Interviewer: The target is YqfC, a sporulation protein from Bacillota, or possibly one domain of it, and the binder is an antibody Fv.

Target: MVGEKEGKRWQQVAADFFELPREIILDLPRLTLIGKMQCLLENHRGVIEYTSERVRIAVNDGEIVIRGESLVIRCLASEEISIDGTICSIHYEG

Starting Fv: VH: QVQLVQSGAEVKKPGASVKVSCKASGYTSTSLLIHWVRQAPGQRLEWMGDIFIDTGFKGYNQKFKGRVTITRDTSASTAYMELSSLRSEDTAVYYCARDKHASFPSWGQGTLVTVSS VL: DIVMTQSPLSLPVTPGEPASISCRSRQSLLHFVGINYLAWYLQKPGQSPQLLIYKASNRASGVPDRFSGSGSGTDFTLKISRVEAEDVGVYYCFQHFVPPHTFGGGTKLEIK

Co-folded model of the target and the binder:
Amino acid sequence: MVGEKEGKRWQQVAADFFELPREIILDLPRLTLIGKMQCLLENHRGVIEYTSERVRIAVNDGEIVIRGESLVIRCLASEEISIDGTICSIHYEG
Amino acid sequence: QVQLVQSGAEVKKPGASVKVSCKASGYTSTSLLIHWVRQAPGQRLEWMGDIFIDTGFKGYNQKFKGRVTITRDTSASTAYMELSSLRSEDTAVYYCARDKHASFPSWGQGTLVTVSS
Amino acid sequence: DIVMTQSPLSLPVTPGEPASISCRSRQSLLHFVGINYLAWYLQKPGQSPQLLIYKASNRASGVPDRFSGSGSGTDFTLKISRVEAEDVGVYYCFQHFVPPHTFGGGTKLEIK
Repeated sequence: MVGEKEGKRWQQVAADFFELPREIILDLPRLTLIGKMQCLLENHRGVIEYTSERVRIAVNDGEIVIRGESLVIRCLASEEISIDGTICSIHYEG
Repeated sequence: QVQLVQSGAEVKKPGASVKVSCKASGYTSTSLLIHWVRQAPGQRLEWMGDIFIDTGFKGYNQKFKGRVTITRDTSASTAYMELSSLRSEDTAVYYCARDKHASFPSWGQGTLVTVSS
Repeated sequence: DIVMTQSPLSLPVTPGEPASISCRSRQSLLHFVGINYLAWYLQKPGQSPQLLIYKASNRASGVPDRFSGSGSGTDFTLKISRVEAEDVGVYYCFQHFVPPHTFGGGTKLEIK
């Protein structure tokens, strides 16, 4: 279901995702992206670093790193974080 | 149920500092985001800042950023708020609150800080 | 800072009758995913605030269903379908959208 835009990796991730127990899936981070300018990250474990070029966010088994320009955190809550700006890349780093 | 227990009331003179503690218990192992809110007598509630206990990432209301320091002790699940250069208008009840769903379902009991000469 | 304006400032109500409290923000609290970051709190005399409504319309755990929240963007309403004596206190709206987060000025609900 959820995957990155990398074709062959996407198919492999989707297959692995569908075999995960539901309780693990509900604990996973969920990223909703609107174009290259807005995103919402749910089920995070807190902000690690925030600059206008980089936002680092802790998740269950690693970090999500958002790189871009003019990045601004809008909504910051225990279960969700909203980031506006020009998003250049999103990395899941273990 | 998350429970937040704050340190006791304090009486201070102008120019002094105060440090209020807020210990959290009964929560899951997910992120713990603690906010600080104060209420002067007869006034509205006022947000001061917040901190993620696990990462230490913090934000301040610019109104207080010269005088407030928010810290934490991760092993004790405790947040601290220190307000320096106290003035009489800083007399207020200081609350901590736990963030959930972009709201505060759990609040500490409040800590009265009285600043008088 | 997003200014939050409540009305009325004081609301005397006969027990059993409905009550309605308005909150207006100077800027929209509506996120692009359709969420309004507006909460309602009740502060009973001598107590810490307690959460009633989060994200404009969701009742917090343990809150009676006579409390409801509605509205979007800049205009929000808290309704109490049948006021009870235990509902006395000051009601605050709160925007959780853009730091610094801000409260409304409060509405004092009293029993006539």

What is the site like?

Designer: It spans strands bearing hydrophobic residues such as L40 and L76, the loop from H44 to V47, and another loop at S78 and E79. Binder residues carry HC or LC, for heavy or light chain, and unlabelled residues are the target's. Numbering is sequential along each chain. Every structure and every gain, loss or tie here is a computational estimate, not a measurement.

Interviewer: Each design is compared with the incumbent, the best so far. What does HC T55→W + HC D99→H do?

Designer: HC T55, in CDR-H2, lies against G46, V47 and I48 and hydrogen-bonds to the V47 backbone. HC D99, in CDR-H3, touches A77 and hydrogen-bonds to the side chain and backbone of S78. The design ranks far lower, with no reliable pose. Either ring could disrupt a close polar fit.

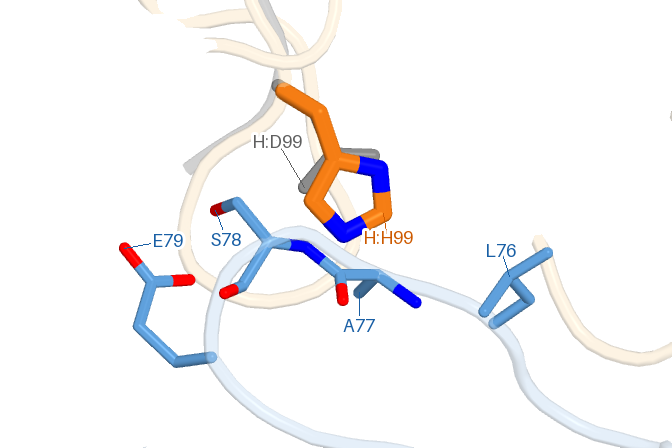
HC D99→H overlaid on the earlier pose near A77, S78 and E79, with the old side chain gray, the new one orange and target residues blue. These views use one predicted model apiece and draw its polar contacts as dashes; the text counts only contacts that most of the models share.

Interviewer: And HC T55→W + HC D99→T?

Designer: The same bonds to V47 and S78 are at stake. Predicted binding is again much worse, and the pose is uncertain. A smaller residue at HC 99 offers no rescue, though the shared tryptophan cannot be blamed alone.

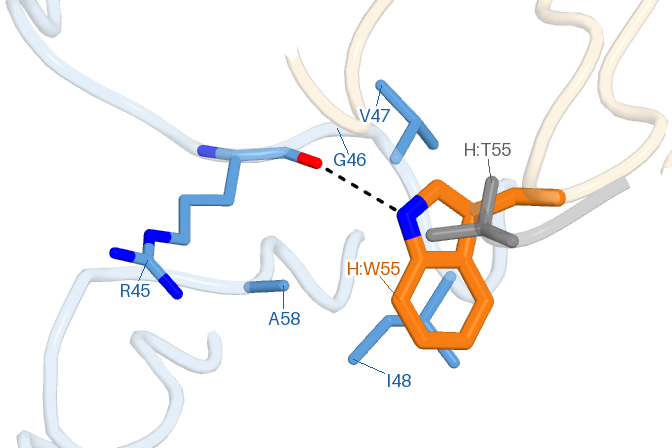
HC T55→W beside target G46, V47 and I48.

Interviewer: What about LC F32→W?

Designer: This CDR-L1 phenylalanine rests on I34, Q38 and C39. The substitution is predicted to boost binding and makes a new incumbent. Tryptophan keeps those contacts, reaches L40 and hydrogen-bonds to D84, while LC H96 settles against A77. The larger ring probably covers the patch better, despite the loss of the salt bridge from HC K100 to E79.

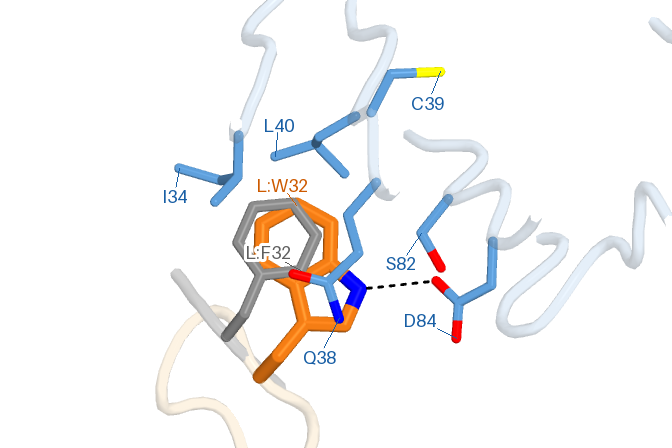
LC F32→W among target I34, Q38, C39, L40 and D84.

Interviewer: How does HC T55→V fare?

Designer: It swaps the hydroxyl of the threonine bonded to V47 for a methyl. The design ranks lower. Valine touches only G46, and since its shape is so similar, the missing hydrogen bond is the likely cause.

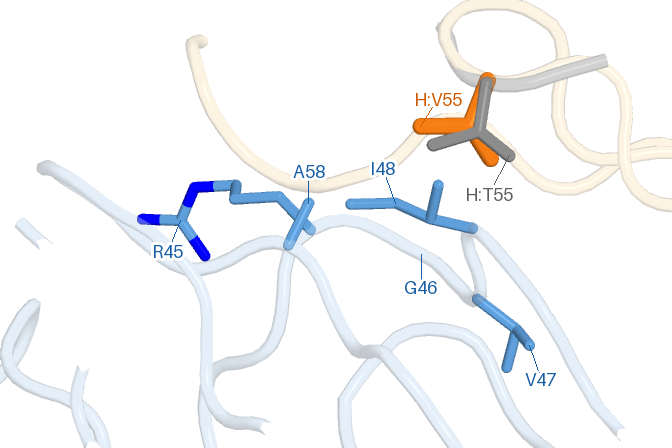
HC T55→V near target G46, V47 and I48.

Interviewer: Take HC F52→G + HC A102→D.

Designer: HC F52, in CDR-H2, nestles among H44, G46, V47 and L76, while HC A102 grazes A77 and E79. By the model, this design is far less likely to bind, and no dependable pose emerges. Glycine may leave a cavity, and aspartate may repel E79.

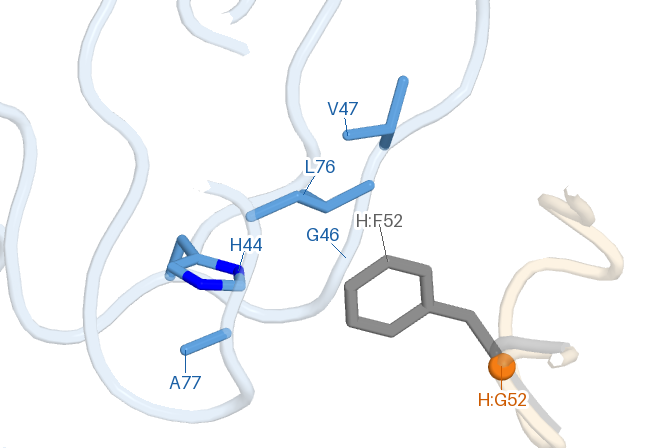
HC F52→G overlaid on the earlier pose, with target H44, G46, V47 and L76.

Interviewer: And HC F52→Y + HC T55→L?

Designer: Both original residues sit against G46 and V47. The pair is predicted to destabilize the complex greatly. Tyrosine bonds to the A77 backbone but leaves H44, and leucine retains only G46. The bond from LC W32 to D84 also goes. Either substitution could be responsible.

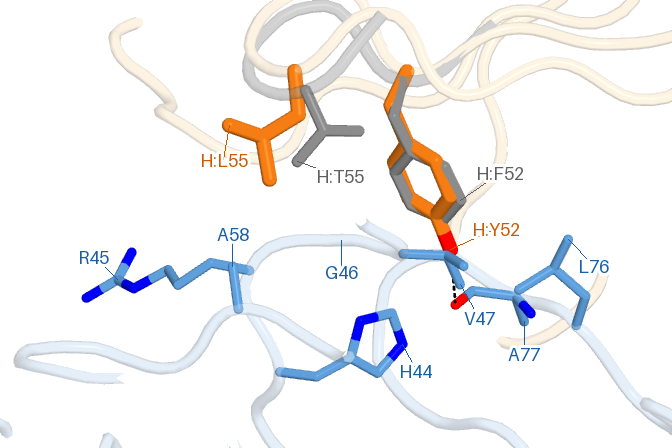
HC F52→Y + HC T55→L near target H44, G46, V47, L76 and A77.

Interviewer: What does HC T55→L do alone?

Designer: Now only the threonine on G46, V47 and I48 changes, and the design ranks far lower. Leucine again meets just G46, and the D84 bond disappears. Leucine thus suffices for a large drop, probably because it lacks the hydroxyl and fits the loop poorly.

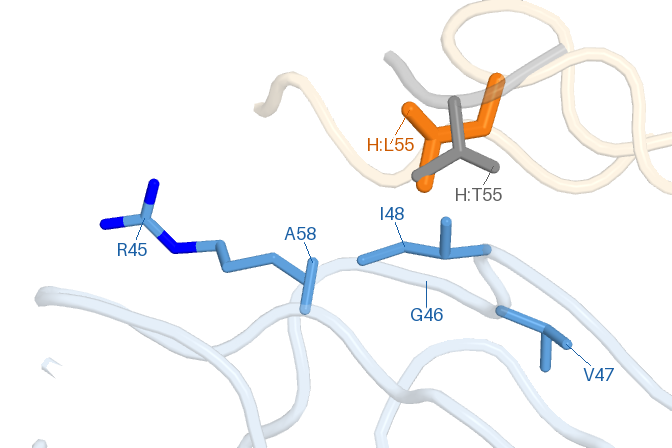
HC T55→L beside target G46, V47 and I48.

Interviewer: How about HC D99→E + LC F97→S?

Designer: HC D99 holds S78, close to the like-charged E79, and LC F97, in CDR-L3, brushes R74 and C75. The design is predicted to bind worse. Glutamate preserves the S78 hydrogen bonds but packs less against that residue, and serine only skims R74. Chain length may matter, but the two effects cannot be separated.

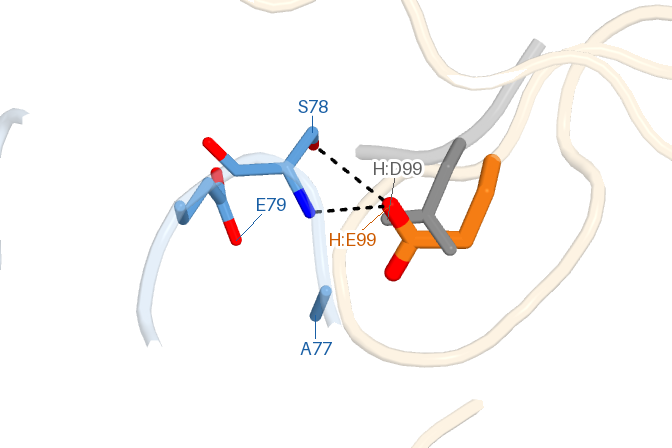
HC D99→E with target A77, S78 and E79.

Interviewer: What happens with HC S31→Y?

Designer: This CDR-H1 serine touches R45 and hydrogen-bonds to the S78 backbone. The substitution is predicted to diminish binding. Tyrosine bonds to R45 instead, and LC H96 leaves A77. A small side chain seems better suited to the space between the target's loops.

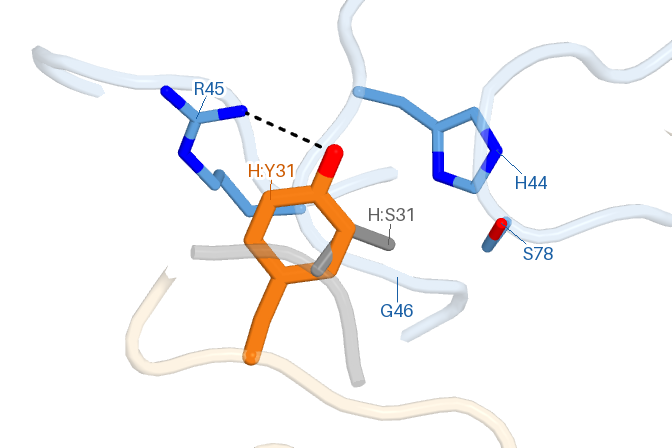
HC S31→Y near target R45 and S78.

Interviewer: And HC S31→L + LC H96→V?

Designer: That replaces the same serine and the CDR-L3 histidine resting on A77. The design ranks lower. Leucine contacts R45 and S78 without a hydrogen bond, valine merely grazes C75, and the D84 bond is lost. This fits a preference for serine, though valine may contribute.

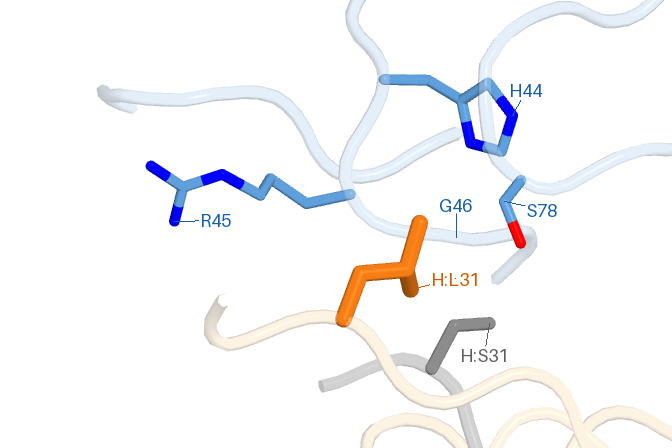
HC S31→L near target R45 and S78.

Interviewer: What of HC L33→F + HC T55→I?

Designer: HC L33, in CDR-H1, lies on A77 and S78, and HC T55 is bonded to V47. By the model, binding is much less likely. Phenylalanine contacts L76 and A77. Isoleucine keeps threonine's packing but not its hydrogen bond, which suggests that packing is not enough, although phenylalanine may share the blame.

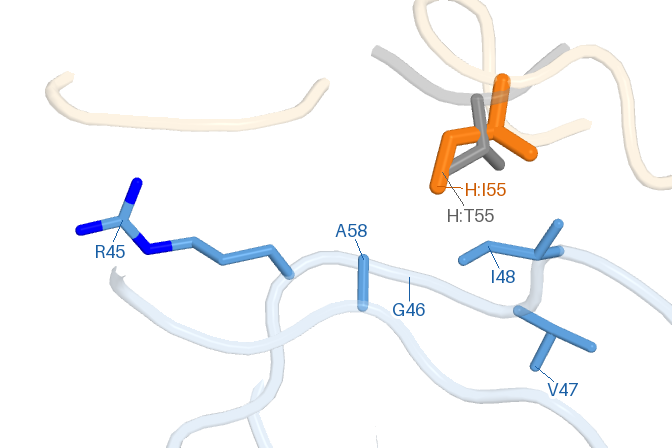
HC T55→I against target G46, V47 and I48.

Interviewer: And HC D54→F + HC T55→L?

Designer: HC D54, the threonine's neighbor, only brushes R45. This design ranks lower. Phenylalanine finds no lasting contact, leucine touches only G46, and HC K100 regains E79. The drop is smaller than with leucine alone, but the contacts do not clearly say why.

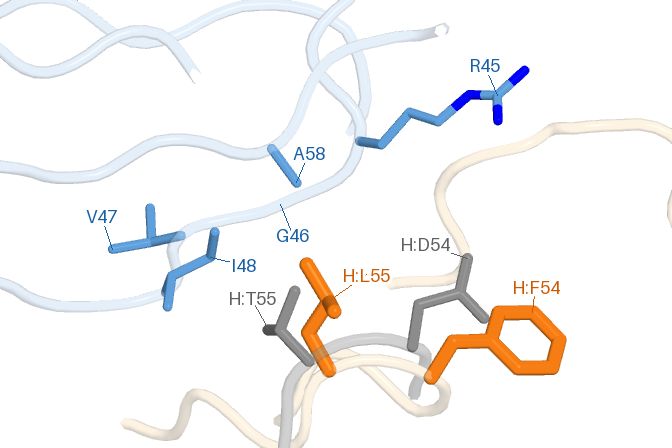
HC D54→F + HC T55→L near target R45, G46 and V47.

Interviewer: What about LC H96→R + LC F97→D?

Designer: The histidine sits on A77, and the phenylalanine skims R74 and C75. Predicted binding is about unchanged, so the incumbent stays. Arginine keeps A77 and bonds to the L76 backbone, while aspartate forms a salt bridge with R74. The cost of taking charged groups out of water may cancel those gains.

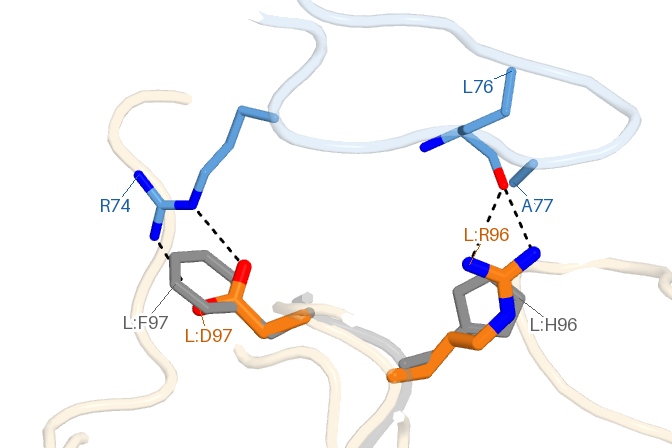
LC H96→R + LC F97→D with target R74, L76 and A77.

Interviewer: How does HC D50→Y + LC V33→Y do?

Designer: HC D50, in CDR-H2, has no lasting target contact, and LC V33, in CDR-L1, touches L40. The design is predicted to bind better and becomes the incumbent. HC Y50 reaches L76, and LC Y33 spans L40 and S82. Covering more of these leucines plausibly helps, though neither tyrosine is tested alone. LC W32 loses its D84 bond, so that bond appears dispensable.

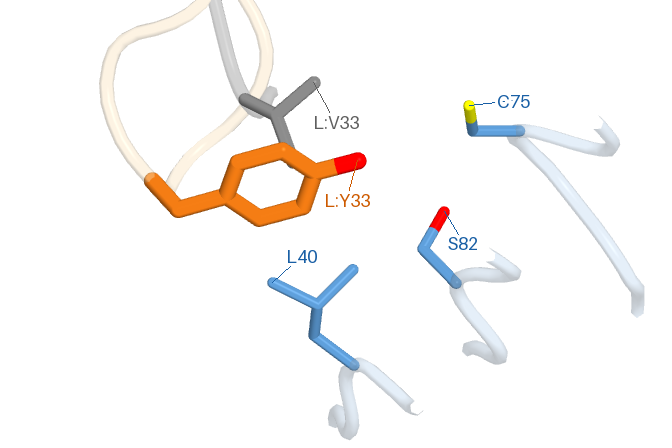
LC V33→Y near target L40, C75 and S82.

Interviewer: What about LC H31→Y?

Designer: This CDR-L1 histidine hydrogen-bonds to S82. The design ranks lower. Tyrosine contacts R74, S82 and D84 and bonds to D84, but HC D99 loses a hydrogen bond to S78. The larger ring may nudge the Fv at the expense of that distant grip.

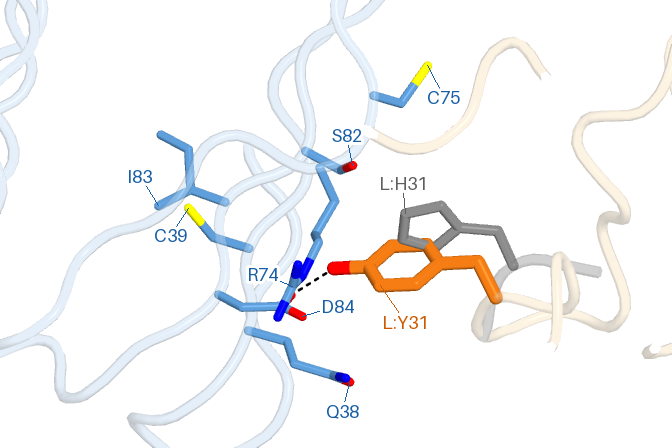
LC H31→Y among target R74, S82 and D84.

Interviewer: And HC L33→H + HC D99→A?

Designer: In the incumbent, HC L33 covers L76, A77 and S78, and HC D99 is bonded to S78. The pair is predicted to diminish binding sharply, and the pose shifts. Histidine meets H44, S78 and E79 and bonds to the S78 backbone, while alanine only touches S78. A new salt bridge from HC D54 to R45 apparently cannot replace the aspartate's bonds and the leucine's packing.

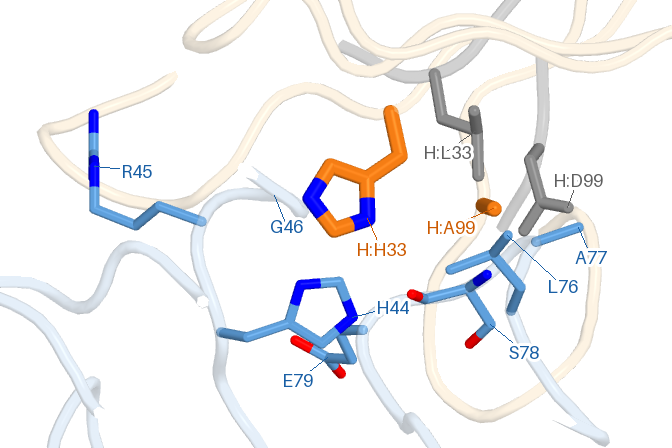
HC L33→H + HC D99→A near target H44, L76, A77, S78 and E79.

Interviewer: What does LC H31→I + LC P100→L do?

Designer: The histidine is bonded to S82, and the CDR-L3 proline makes no steady target contact. The pair is predicted to stabilize the complex and is carried forward. Isoleucine only grazes R74 and S82, and leucine stays clear of the target, so their contacts do not explain the gain. A change in loop shape is one possibility.

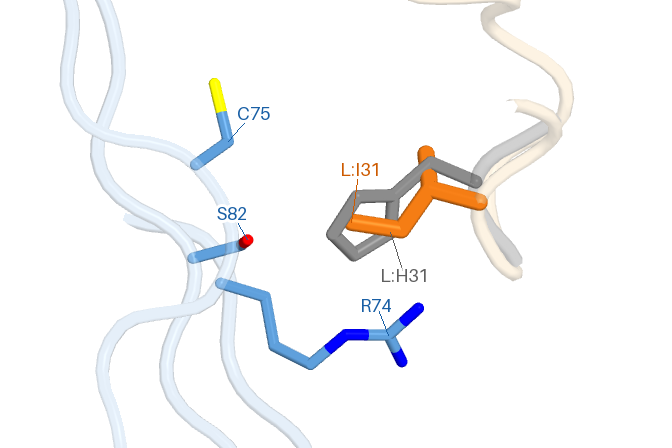
LC H31→I near target R74, C75 and S82.

Interviewer: Which design is best overall?

Designer: That one, which ranks far higher than the start and has a confidently predicted interface. It carries HC D50→Y + LC H31→I + LC F32→W + LC V33→Y + LC P100→L.

Final Fv: VH: QVQLVQSGAEVKKPGASVKVSCKASGYTSTSLLIHWVRQAPGQRLEWMGYIFIDTGFKGYNQKFKGRVTITRDTSASTAYMELSSLRSEDTAVYYCARDKHASFPSWGQGTLVTVSS VL: DIVMTQSPLSLPVTPGEPASISCRSRQSLLIWYGINYLAWYLQKPGQSPQLLIYKASNRASGVPDRFSGSGSGTDFTLKISRVEAEDVGVYYCFQHFVPLHTFGGGTKLEIK

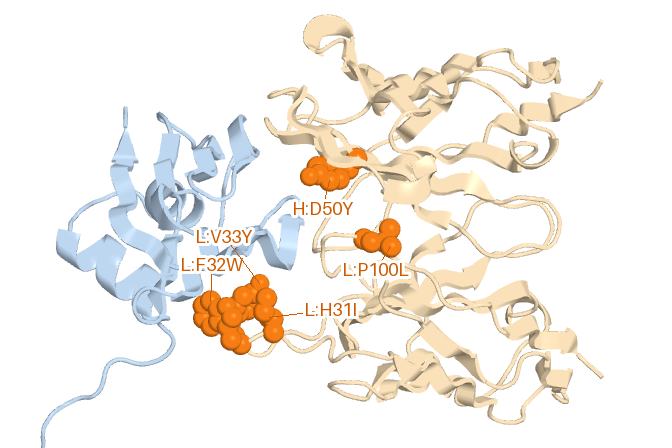
The whole final complex, with the target pale blue, the binder pale orange and side chains that differ from the start as orange spheres.

Interviewer: So what does this target want from a binder?

Designer: The predictions favor large aromatic side chains over its hydrophobic strands: tryptophan at LC 32 on I34, Q38, C39 and L40, and, as a pair, tyrosines at LC 33 on L40 and HC 50 on L76. HC F52 and HC F57 stay packed around V47.

At the loops they favor small polar residues: threonine at HC 55 for the V47 backbone, aspartate at HC 99 for S78, though it is only changed alongside other residues, and serine at HC 31 beside R45. Lysines at HC 100 and LC 55 complement E79 and E80.

They argue against hydrophobic replacements at HC 55, bulk at HC 31 and tyrosine at LC 31. An extra hydrogen bond or salt bridge is no guarantee of better predicted binding, especially when it costs an existing bond to V47 or S78.